Nanobody design against a YolD-like protein from Brevibacillus

Target sequence: MARESSQEAEYPAAGSMAAFVERPVVAEDDFGEMCFRIYDSTQYSYPIHIKWFEKAAGVYGTVNGAWGLVREIDVEHYSVKLVNQDDSRWIRVKDIVSVTK

Starting nanobody (both chains are numbered sequentially): QVQLQESGGGLVQPGGSLRLSCAASGFTLGNYLMRWYRQAPGEEREFVAFIFEKMNSINYADSVKGRFTISRDNGKNTLYLQMNSLKPEDTAVYFCVATLPGMRESWGQGTQVTVSS

The predicted pose of the binder on its target:
């Protein structure tokens, strides 16, 4: 069942019940551009904002986001390491839903 | 100056094959996102495939998966699209596209592919 839940609309931010959504669809062309933007950021050391899907149950999960620098790209496991002052985490490229600067 | 020159298009029967080439100059194509698009008469441009080897990333539009293969030869600075099992709906002008720093795009002039009996 689609969770079009208009989750973009109403839920409070921190401490809220994050919207519980199905994995967003990323157009194949947009996926290539996201990969390029990540790589470009590593070459010129500028921060980017990455949103990614985290699976919770079945096909549902949450979309999370963070600003940071990509410090490592693991081509073998197809993952990127996003780092900021608060956190350091690996994000699988297949879970990324947007990259903006 | 960045330039892209496509070649290899032509007339082919359904079920046939063609290999498109895109010679790049003014940049090293292996450093950038390289894409193929196509446009049929009266239609919008449609994504076909991309290759971005710096992130070991290759993908295809669903309509061409299993039939088309994108590749490159860095020694010749040339991008390829091997098109097999061609169908009339593949008839279009095919464009080579490079994504350059700042997300700027450079487009080739296009090469016509016609699949018809």
């Amino acid at each position: 069942m689609a969770r079009e839940s208009s989750q973009e609309a109403e839920y409070p931010a921190a401490g809220s019940m994050a919207a519980f959504v199905e994995r967003p669809v990323v157009a194949e062309d947009d996926f290539g551009e996201m990969c390029f933007r990540i790589y470009d950021s590593t070459q010129y050391s500028y921060p980017i904002h990455i949103k990614w899907f985290e699976k919770a149950a079945g096909v549902y999960g949450t979309v999370n986001g963070a600003w940071g620098l990509v410090r490592e790209i693991d081509v073998e496991h197809y993952s990127v390491k996003l780092v900021n002052q608060d956190d350091s985490r690996w994000i699988r490229v297949k879970d990324i839903v947007s990259v903006t600067k | 100056q960045v330039q892209l020159q496509e070649s290899g298009g032509g007339l082919v029967q359904p079920g046939g094959s063609l290999r498109l080439s895109c010679a790049a100059s003014g940049f090293t194509l292996g450093n950038y996102l390289m894409r193929w698009y196509r446009q049929a008469p009266g239609e919008e441009r449609e994504f076909v495939a991309f290759i971005f080897e710096k992130m070991n990333s290759i993908n295809y539009a669903d309509s061409v998966k299993g039939r088309f293969t994108i590749s490159r030869d860095n020694g010749k600075n040339t991008l390829y699209l091997q098109m097999n099992s061609l169908k009339p709906e593949d008839t279009a002008v095919y464009f080579c596209v490079a994504t350059l720093p700042g997300m700027r795009e450079s487009w080739g002039q296009g090469t016509q592919v016609t699949v018809s009996s």

Every structure and binding outcome here is a computed prediction, with no experimental measurement behind it.

1. The first design is Y32R/T99L. The binder's Y32 in CDR1 and T99 in CDR3 both rest against F36, on a target helix. The variant is predicted to engage the target far less strongly than the starting nanobody, and the model cannot place it reliably. A charge or extra bulk beside that phenyl ring could be responsible.

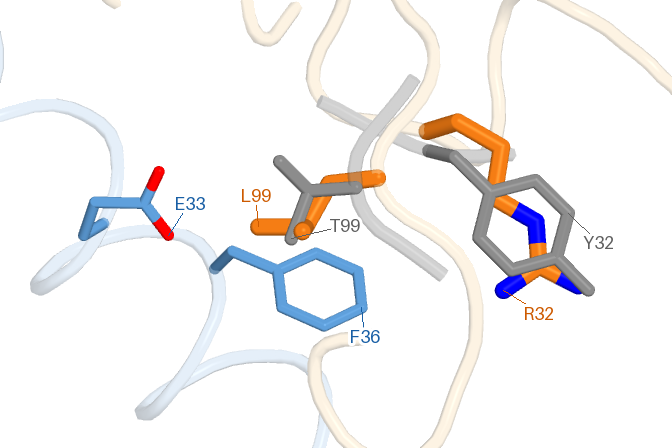
Y32R/T99L near target E33 and F36, with old side chains gray, new ones orange and target residues blue. These views use one predicted model apiece and draw its polar contacts as dashes; some don't hold up in repeat predictions, and the text doesn't count them.

2. F52S changes a CDR2 ring that lies against target C35, F36 and Y39. After this replacement, the modelled binder holds on much more loosely than the starting one, with no dependable binding mode. Serine is small and polar, so it probably leaves this hydrophobic patch uncovered.

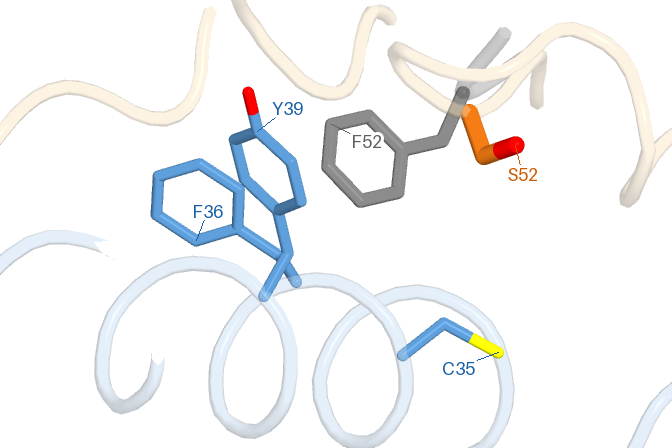
F52S laid onto the earlier design's pose, with target C35, F36 and Y39.

3. F52M puts methionine in place of the same ring, against target C35, F36 and Y39. Once it is made, the predicted interaction is badly undermined and the binder's placement is uncertain. Methionine is hydrophobic but flexible, which suggests that the flat, rigid shape of phenylalanine matters too.

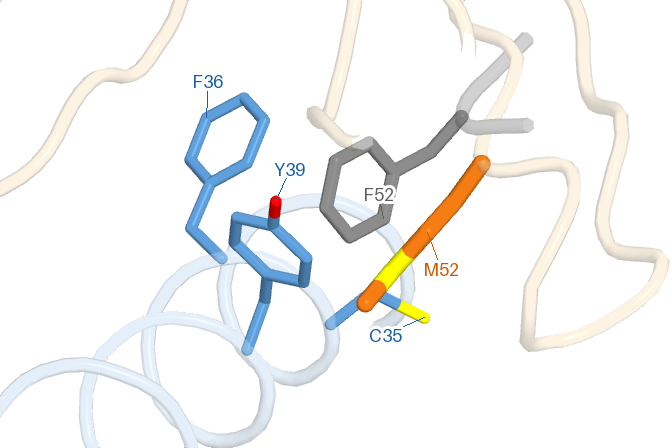
F52M beside target C35, F36 and Y39.

4. Y32F/S57W alters the binder's Y32, which touches target F36, and S57 in CDR2, which hydrogen bonds to target Y78. The pair appears to leave predicted affinity far lower, without a trustworthy complex. Tryptophan may be too large for the serine's place, although the lost tyrosine hydroxyl cannot be ruled out.

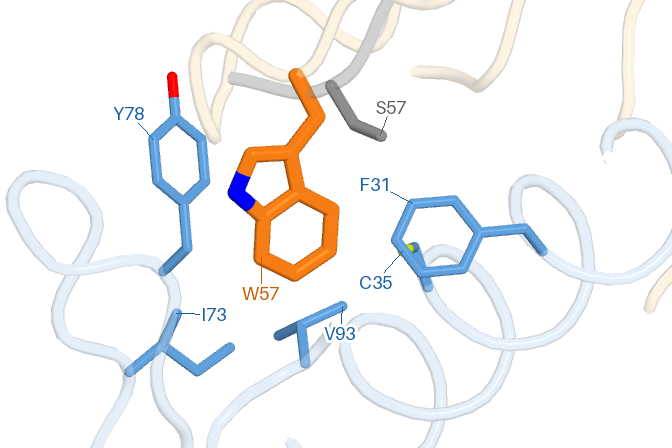
S57W among target F31, C35, I73, Y78 and V93.

5. T99N changes only the threonine next to target F36. With it, computed binding comes out much weaker than for the starting nanobody, and no convincing arrangement emerges. Asparagine lacks threonine's methyl group and branching. Since the leucine-containing design also fared poorly, a compact shape may count for more here than hydrophobicity alone.

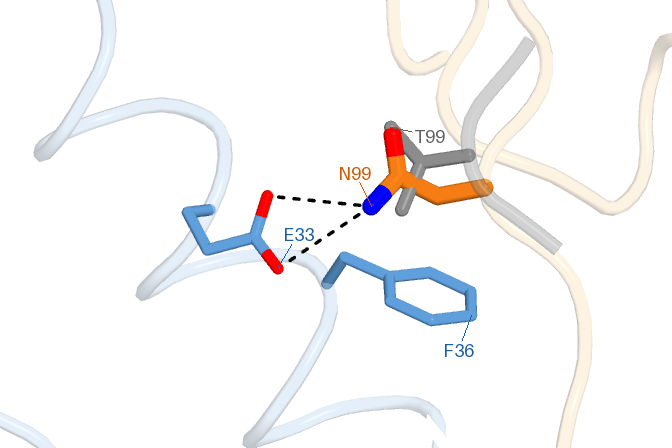
T99N near target E33 and F36.

6. M55F replaces a CDR2 methionine nestled among target C35, I38, Y39 and I73. The variant is predicted to engage the target far less strongly than the starting design, and its position is unresolved. Methionine can bend to follow an irregular hydrophobic hollow, where a rigid ring may not fit.

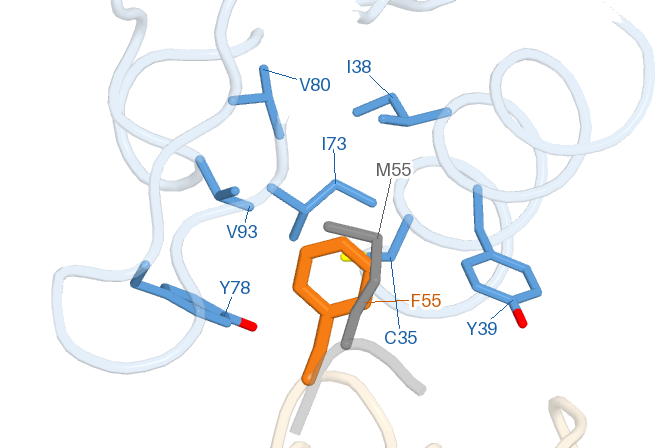
M55F with target C35, I38, Y39, I73 and neighbouring residues.

7. L33I/K54R changes the binder's L33, which lies across target G32, E33 and F36, and K54, which leans on target Y39. After these replacements, the modelled hold is much looser than at the start, with no reliable docking. Both look conservative, but isoleucine branches closer to the backbone and arginine has a broader tip. Either could disturb a close fit.

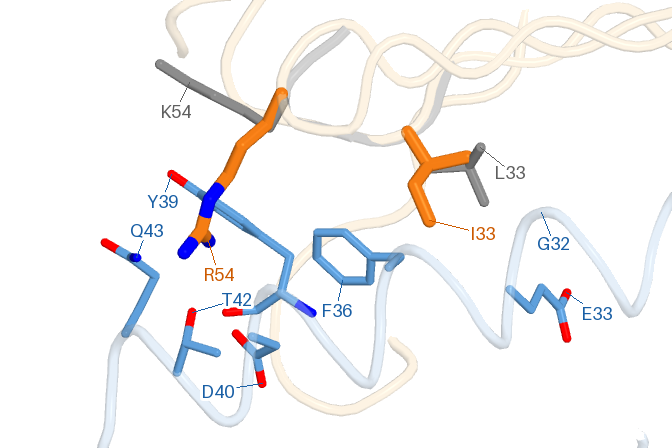
L33I/K54R laid onto the earlier design's pose, near target G32, E33, F36 and Y39.

8. L33A/K54S shortens the same binder side chains, which meet target G32, E33 and F36 and target Y39, respectively. Once both are made, the predicted interaction is severely undermined and the model settles on no clear complex. Lost nonpolar surface is a plausible cause, though the two contributions cannot be separated.

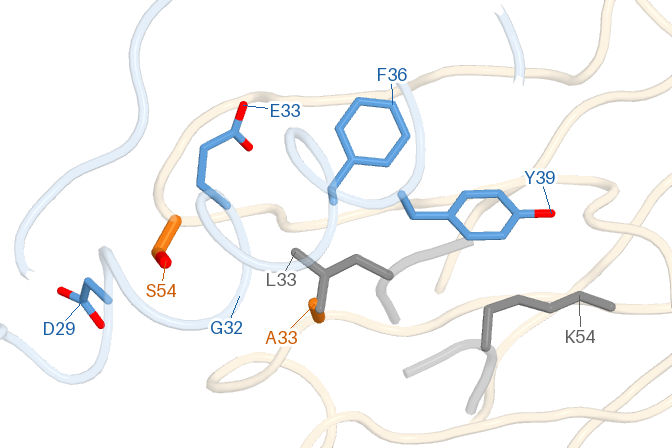
L33A/K54S near target G32, E33, F36 and Y39.

9. F52R brings arginine to the binder site facing target C35, F36 and Y39. This leaves predicted affinity far below that of the starting design, again without a credible placement. Arginine has a flat end, but burying its charge on this uncharged patch is probably costly.

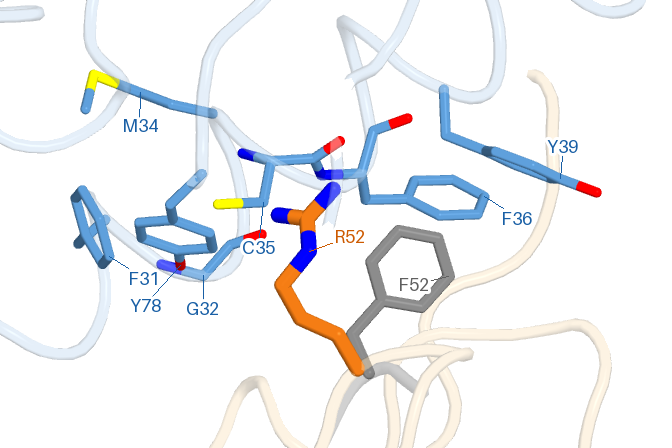
F52R laid onto the earlier design's pose, with target C35, F36, Y39 and their neighbours.

10. R35K/L100E changes the binder's R35, which forms salt bridges with target D29 and E33, and L100 in CDR3, which only grazes target F36. With this pair, computed binding comes out stronger than for the starting nanobody. K35 keeps both salt bridges, E100 still only grazes F36, and the binder's Y32 loses its contact with that ring. These contacts do not explain the gain, and neither replacement can be credited alone. Both are carried forward.

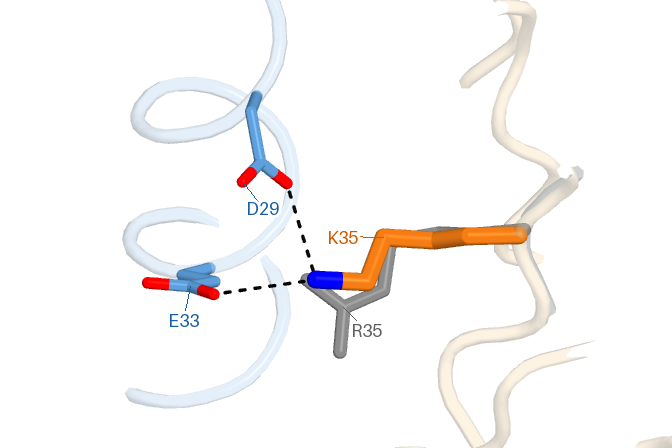
R35K facing target D29 and E33.

11. K35H replaces the lysine now paired with target D29 and E33. The variant is predicted to engage the target far less strongly than the best design so far, and cannot be positioned with confidence. Histidine is shorter and mostly neutral at physiological pH, so it probably cannot satisfy the carboxylates as lysine and arginine do.

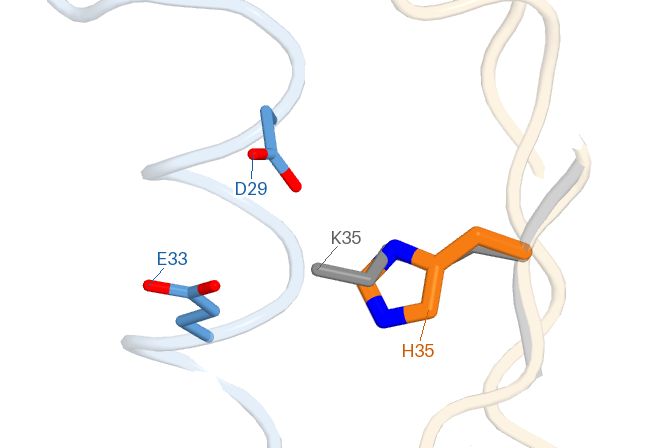
K35H laid onto the earlier design's pose, with target D29 and E33.

12. N31L/L33V alters two CDR1 residues: N31, which brushes target F36, and L33, which covers target G32, E33 and F36. After these replacements, the modelled binder holds on much more loosely than the best design so far, and its binding mode is unclear. Valine may lack leucine's reach across the helix, but N31L could also contribute.

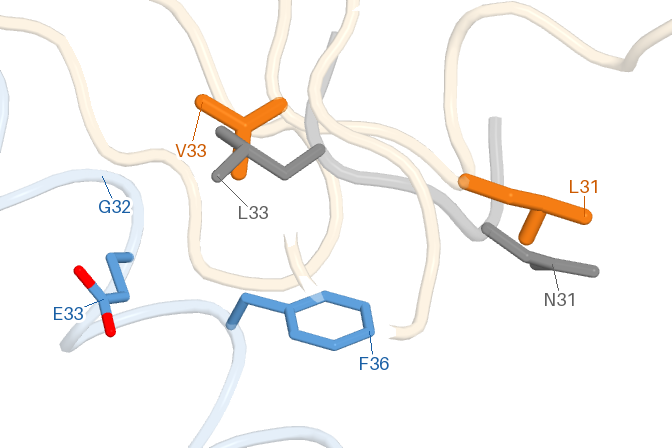
N31L/L33V near target G32, E33 and F36.

13. F52Y adds a hydroxyl to the binder ring that meets target C35, F36 and Y39. Once it is made, the predicted interaction is weaker than in the best design so far. Y52 keeps the same partners, and the penalty is milder than those seen with serine, methionine or arginine. An aromatic ring seems to be the main requirement, while the hydroxyl may be awkward to accommodate.

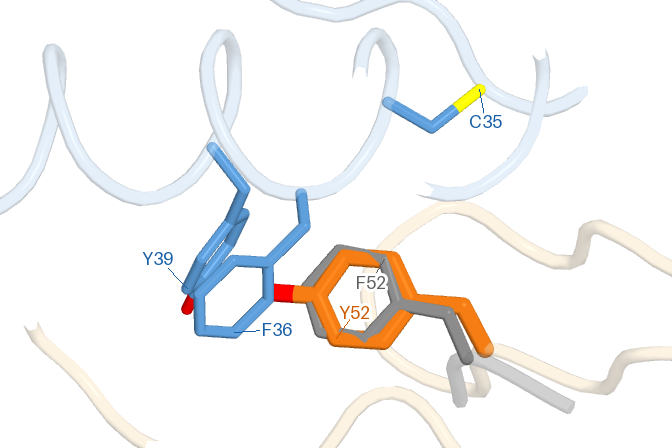
F52Y against target C35, F36 and Y39.

14. N31F/L33R enlarges the binder's N31, at the edge of target F36, and puts a charge in place of L33, over target G32, E33 and F36. Together they leave predicted affinity far lower than for the best design so far, with no dependable complex. Even with acidic residues nearby, arginine may be a poor substitute for leucine's close fit. Every change to L33 has come with a second replacement, however, so its importance remains an inference.

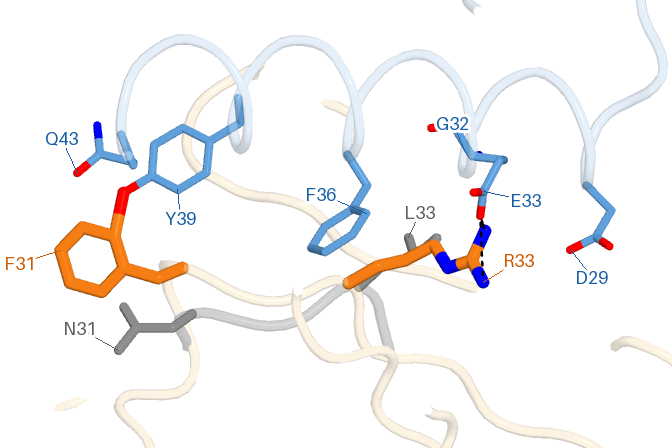
N31F/L33R near target D29, G32, E33, F36 and Y39.

15. S57V replaces the CDR2 serine that hydrogen bonds to target Y78. With it, computed binding comes out stronger than for the best design so far. V57 gives up the hydrogen bond and sits against target C35 and Y78. A small hydrophobic group probably fills this space better than serine, without the bulk of the tryptophan tried earlier. S57V is kept.

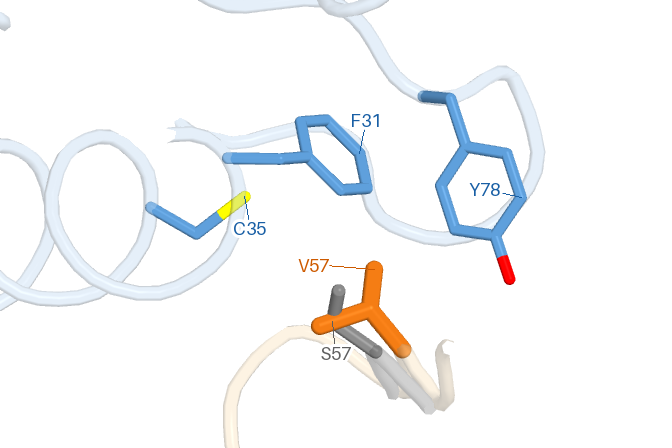
S57V beside target F31, C35 and Y78.

16. K54F/E100G changes the binder's K54, which lies against target Y39, and E100, which skims target F36. The variant is predicted to engage the target more strongly than the best design so far. F54 touches both Y39 and I73 of the target, while the binder's M55 loses contact with Y39. G100 lightly touches target F36 and D40, and the backbone of the binder's G102 gains a hydrogen bond to D40. The ring may extend the hydrophobic contact, and glycine may let CDR3 settle closer while removing a negative charge near D40. Their separate effects are unknown, and both are carried forward.

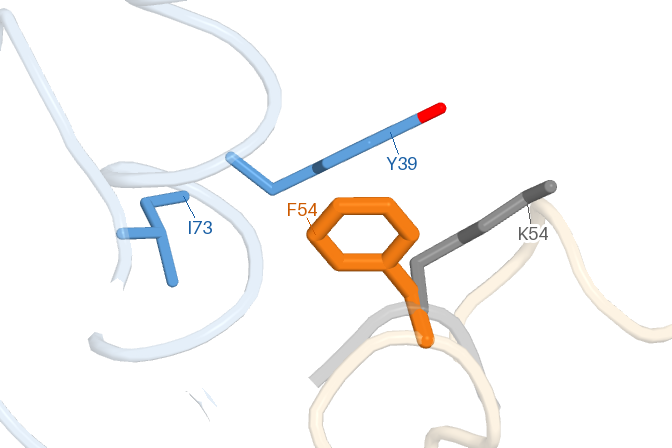
K54F beside target Y39 and I73.

17. F54L/P101T replaces the binder's F54, against target Y39 and I73, and P101, against target Y44. After these replacements, the modelled hold is much looser than in the best design so far. L54 keeps Y39 but no longer reaches I73, T101 still touches Y44, and the backbone of the binder's A61 gains a hydrogen bond to target E28. Lost hydrophobic coverage, a floppier CDR3 without proline, or both may outweigh that new bond.

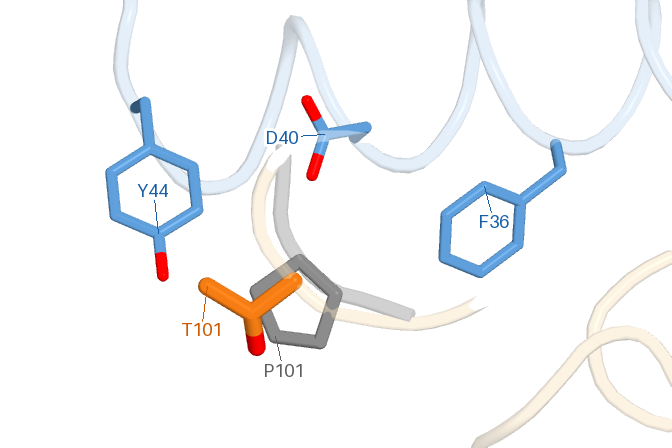
P101T near target F36, D40 and Y44.

18. F50Y/M103Y changes F50 in CDR2, which rests on target F31 and G32, and M103 in CDR3, which runs along target E33, F36 and R37. Once both are made, the predicted interaction is weaker than in the best design so far. Y50 touches target D29 and G32 and hydrogen bonds to the G32 backbone, but loses F31. Y103 meets target R37 and K101, leaving E33 and F36. The binder's D62 also loses its backbone hydrogen bond to target E28. The new contacts apparently do not repay these losses, notably those at the target's aromatic rings.

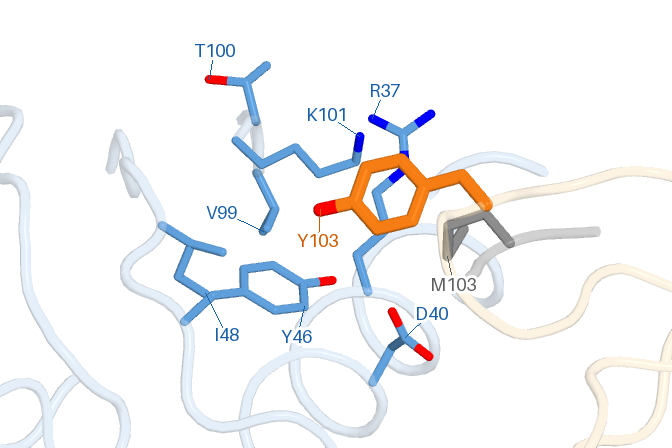
M103Y near target R37, D40, Y46 and K101.

19. G100V adds a branched side chain to the CDR3 glycine that lightly touches target F36 and D40. This leaves predicted affinity lower than for the best design so far. V100 still brushes F36 but loses the light contact with D40. Valine gains little packing and restricts the backbone, so glycine's small size or flexibility probably helps this loop.

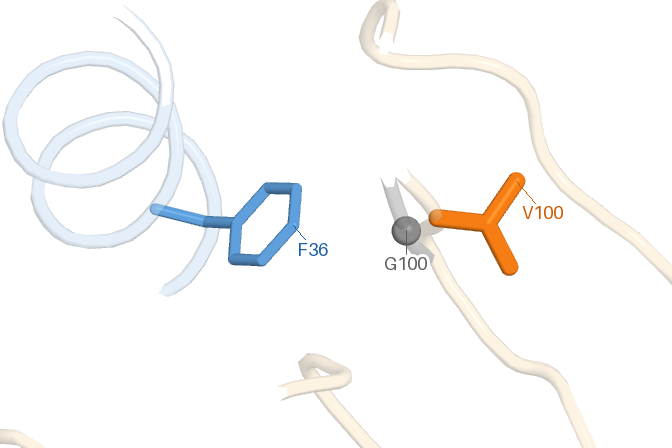
G100V beside target F36.

The best design overall is design 16, which carries R35K/K54F/S57V/L100G relative to the starting nanobody and is predicted to bind far more strongly. Its modelled complex is a confident one, in which K35 pairs with target E33 alone and V57 lies against target F31 and Y78.

Final sequence: QVQLQESGGGLVQPGGSLRLSCAASGFTLGNYLMKWYRQAPGEEREFVAFIFEFMNVINYADSVKGRFTISRDNGKNTLYLQMNSLKPEDTAVYFCVATGPGMRESWGQGTQVTVSS

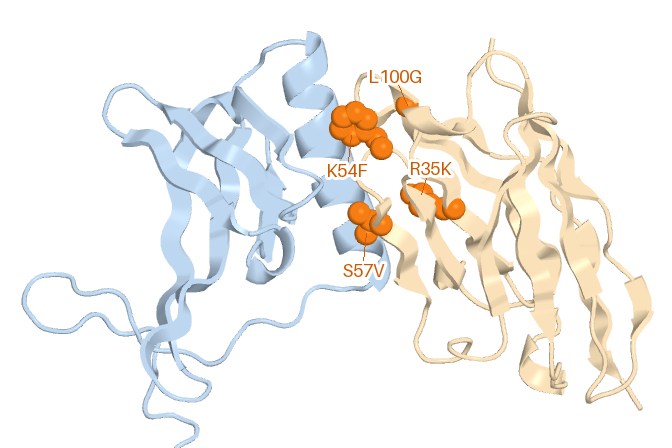
The final complex, with the target pale blue, the binder pale orange and side chains that differ from the start as orange spheres.

The predictions favor a binder that closely covers the target's helical face at F31, G32, C35, F36 and Y39 and reaches across to I73 and Y78. On the binder, that means phenylalanine at 52, flexible methionine at 55 and a small hydrophobic residue such as valine at 57. Phenylalanine at 50 and 54, leucine at 33 and methionine at 103 also look preferable, although that evidence comes from paired replacements.

The target's acidic D29 and E33 favor a long, positively charged side chain at binder position 35, with framework Y37 hydrogen bonding to D29 and F47 lying alongside. In CDR3, the predictions favor compact T99 against target F36, glycine at 100 and probably proline at 101 against target Y44, with the G102 backbone bonding to target D40.

They argue against charged, small or non-aromatic residues at binder position 52, histidine at 35, asparagine at 99, valine at 100, and a bulky ring at 55 or, less certainly, 57. On this surface, well-fitted hydrophobic contact generally appears to be worth more than an extra hydrogen bond.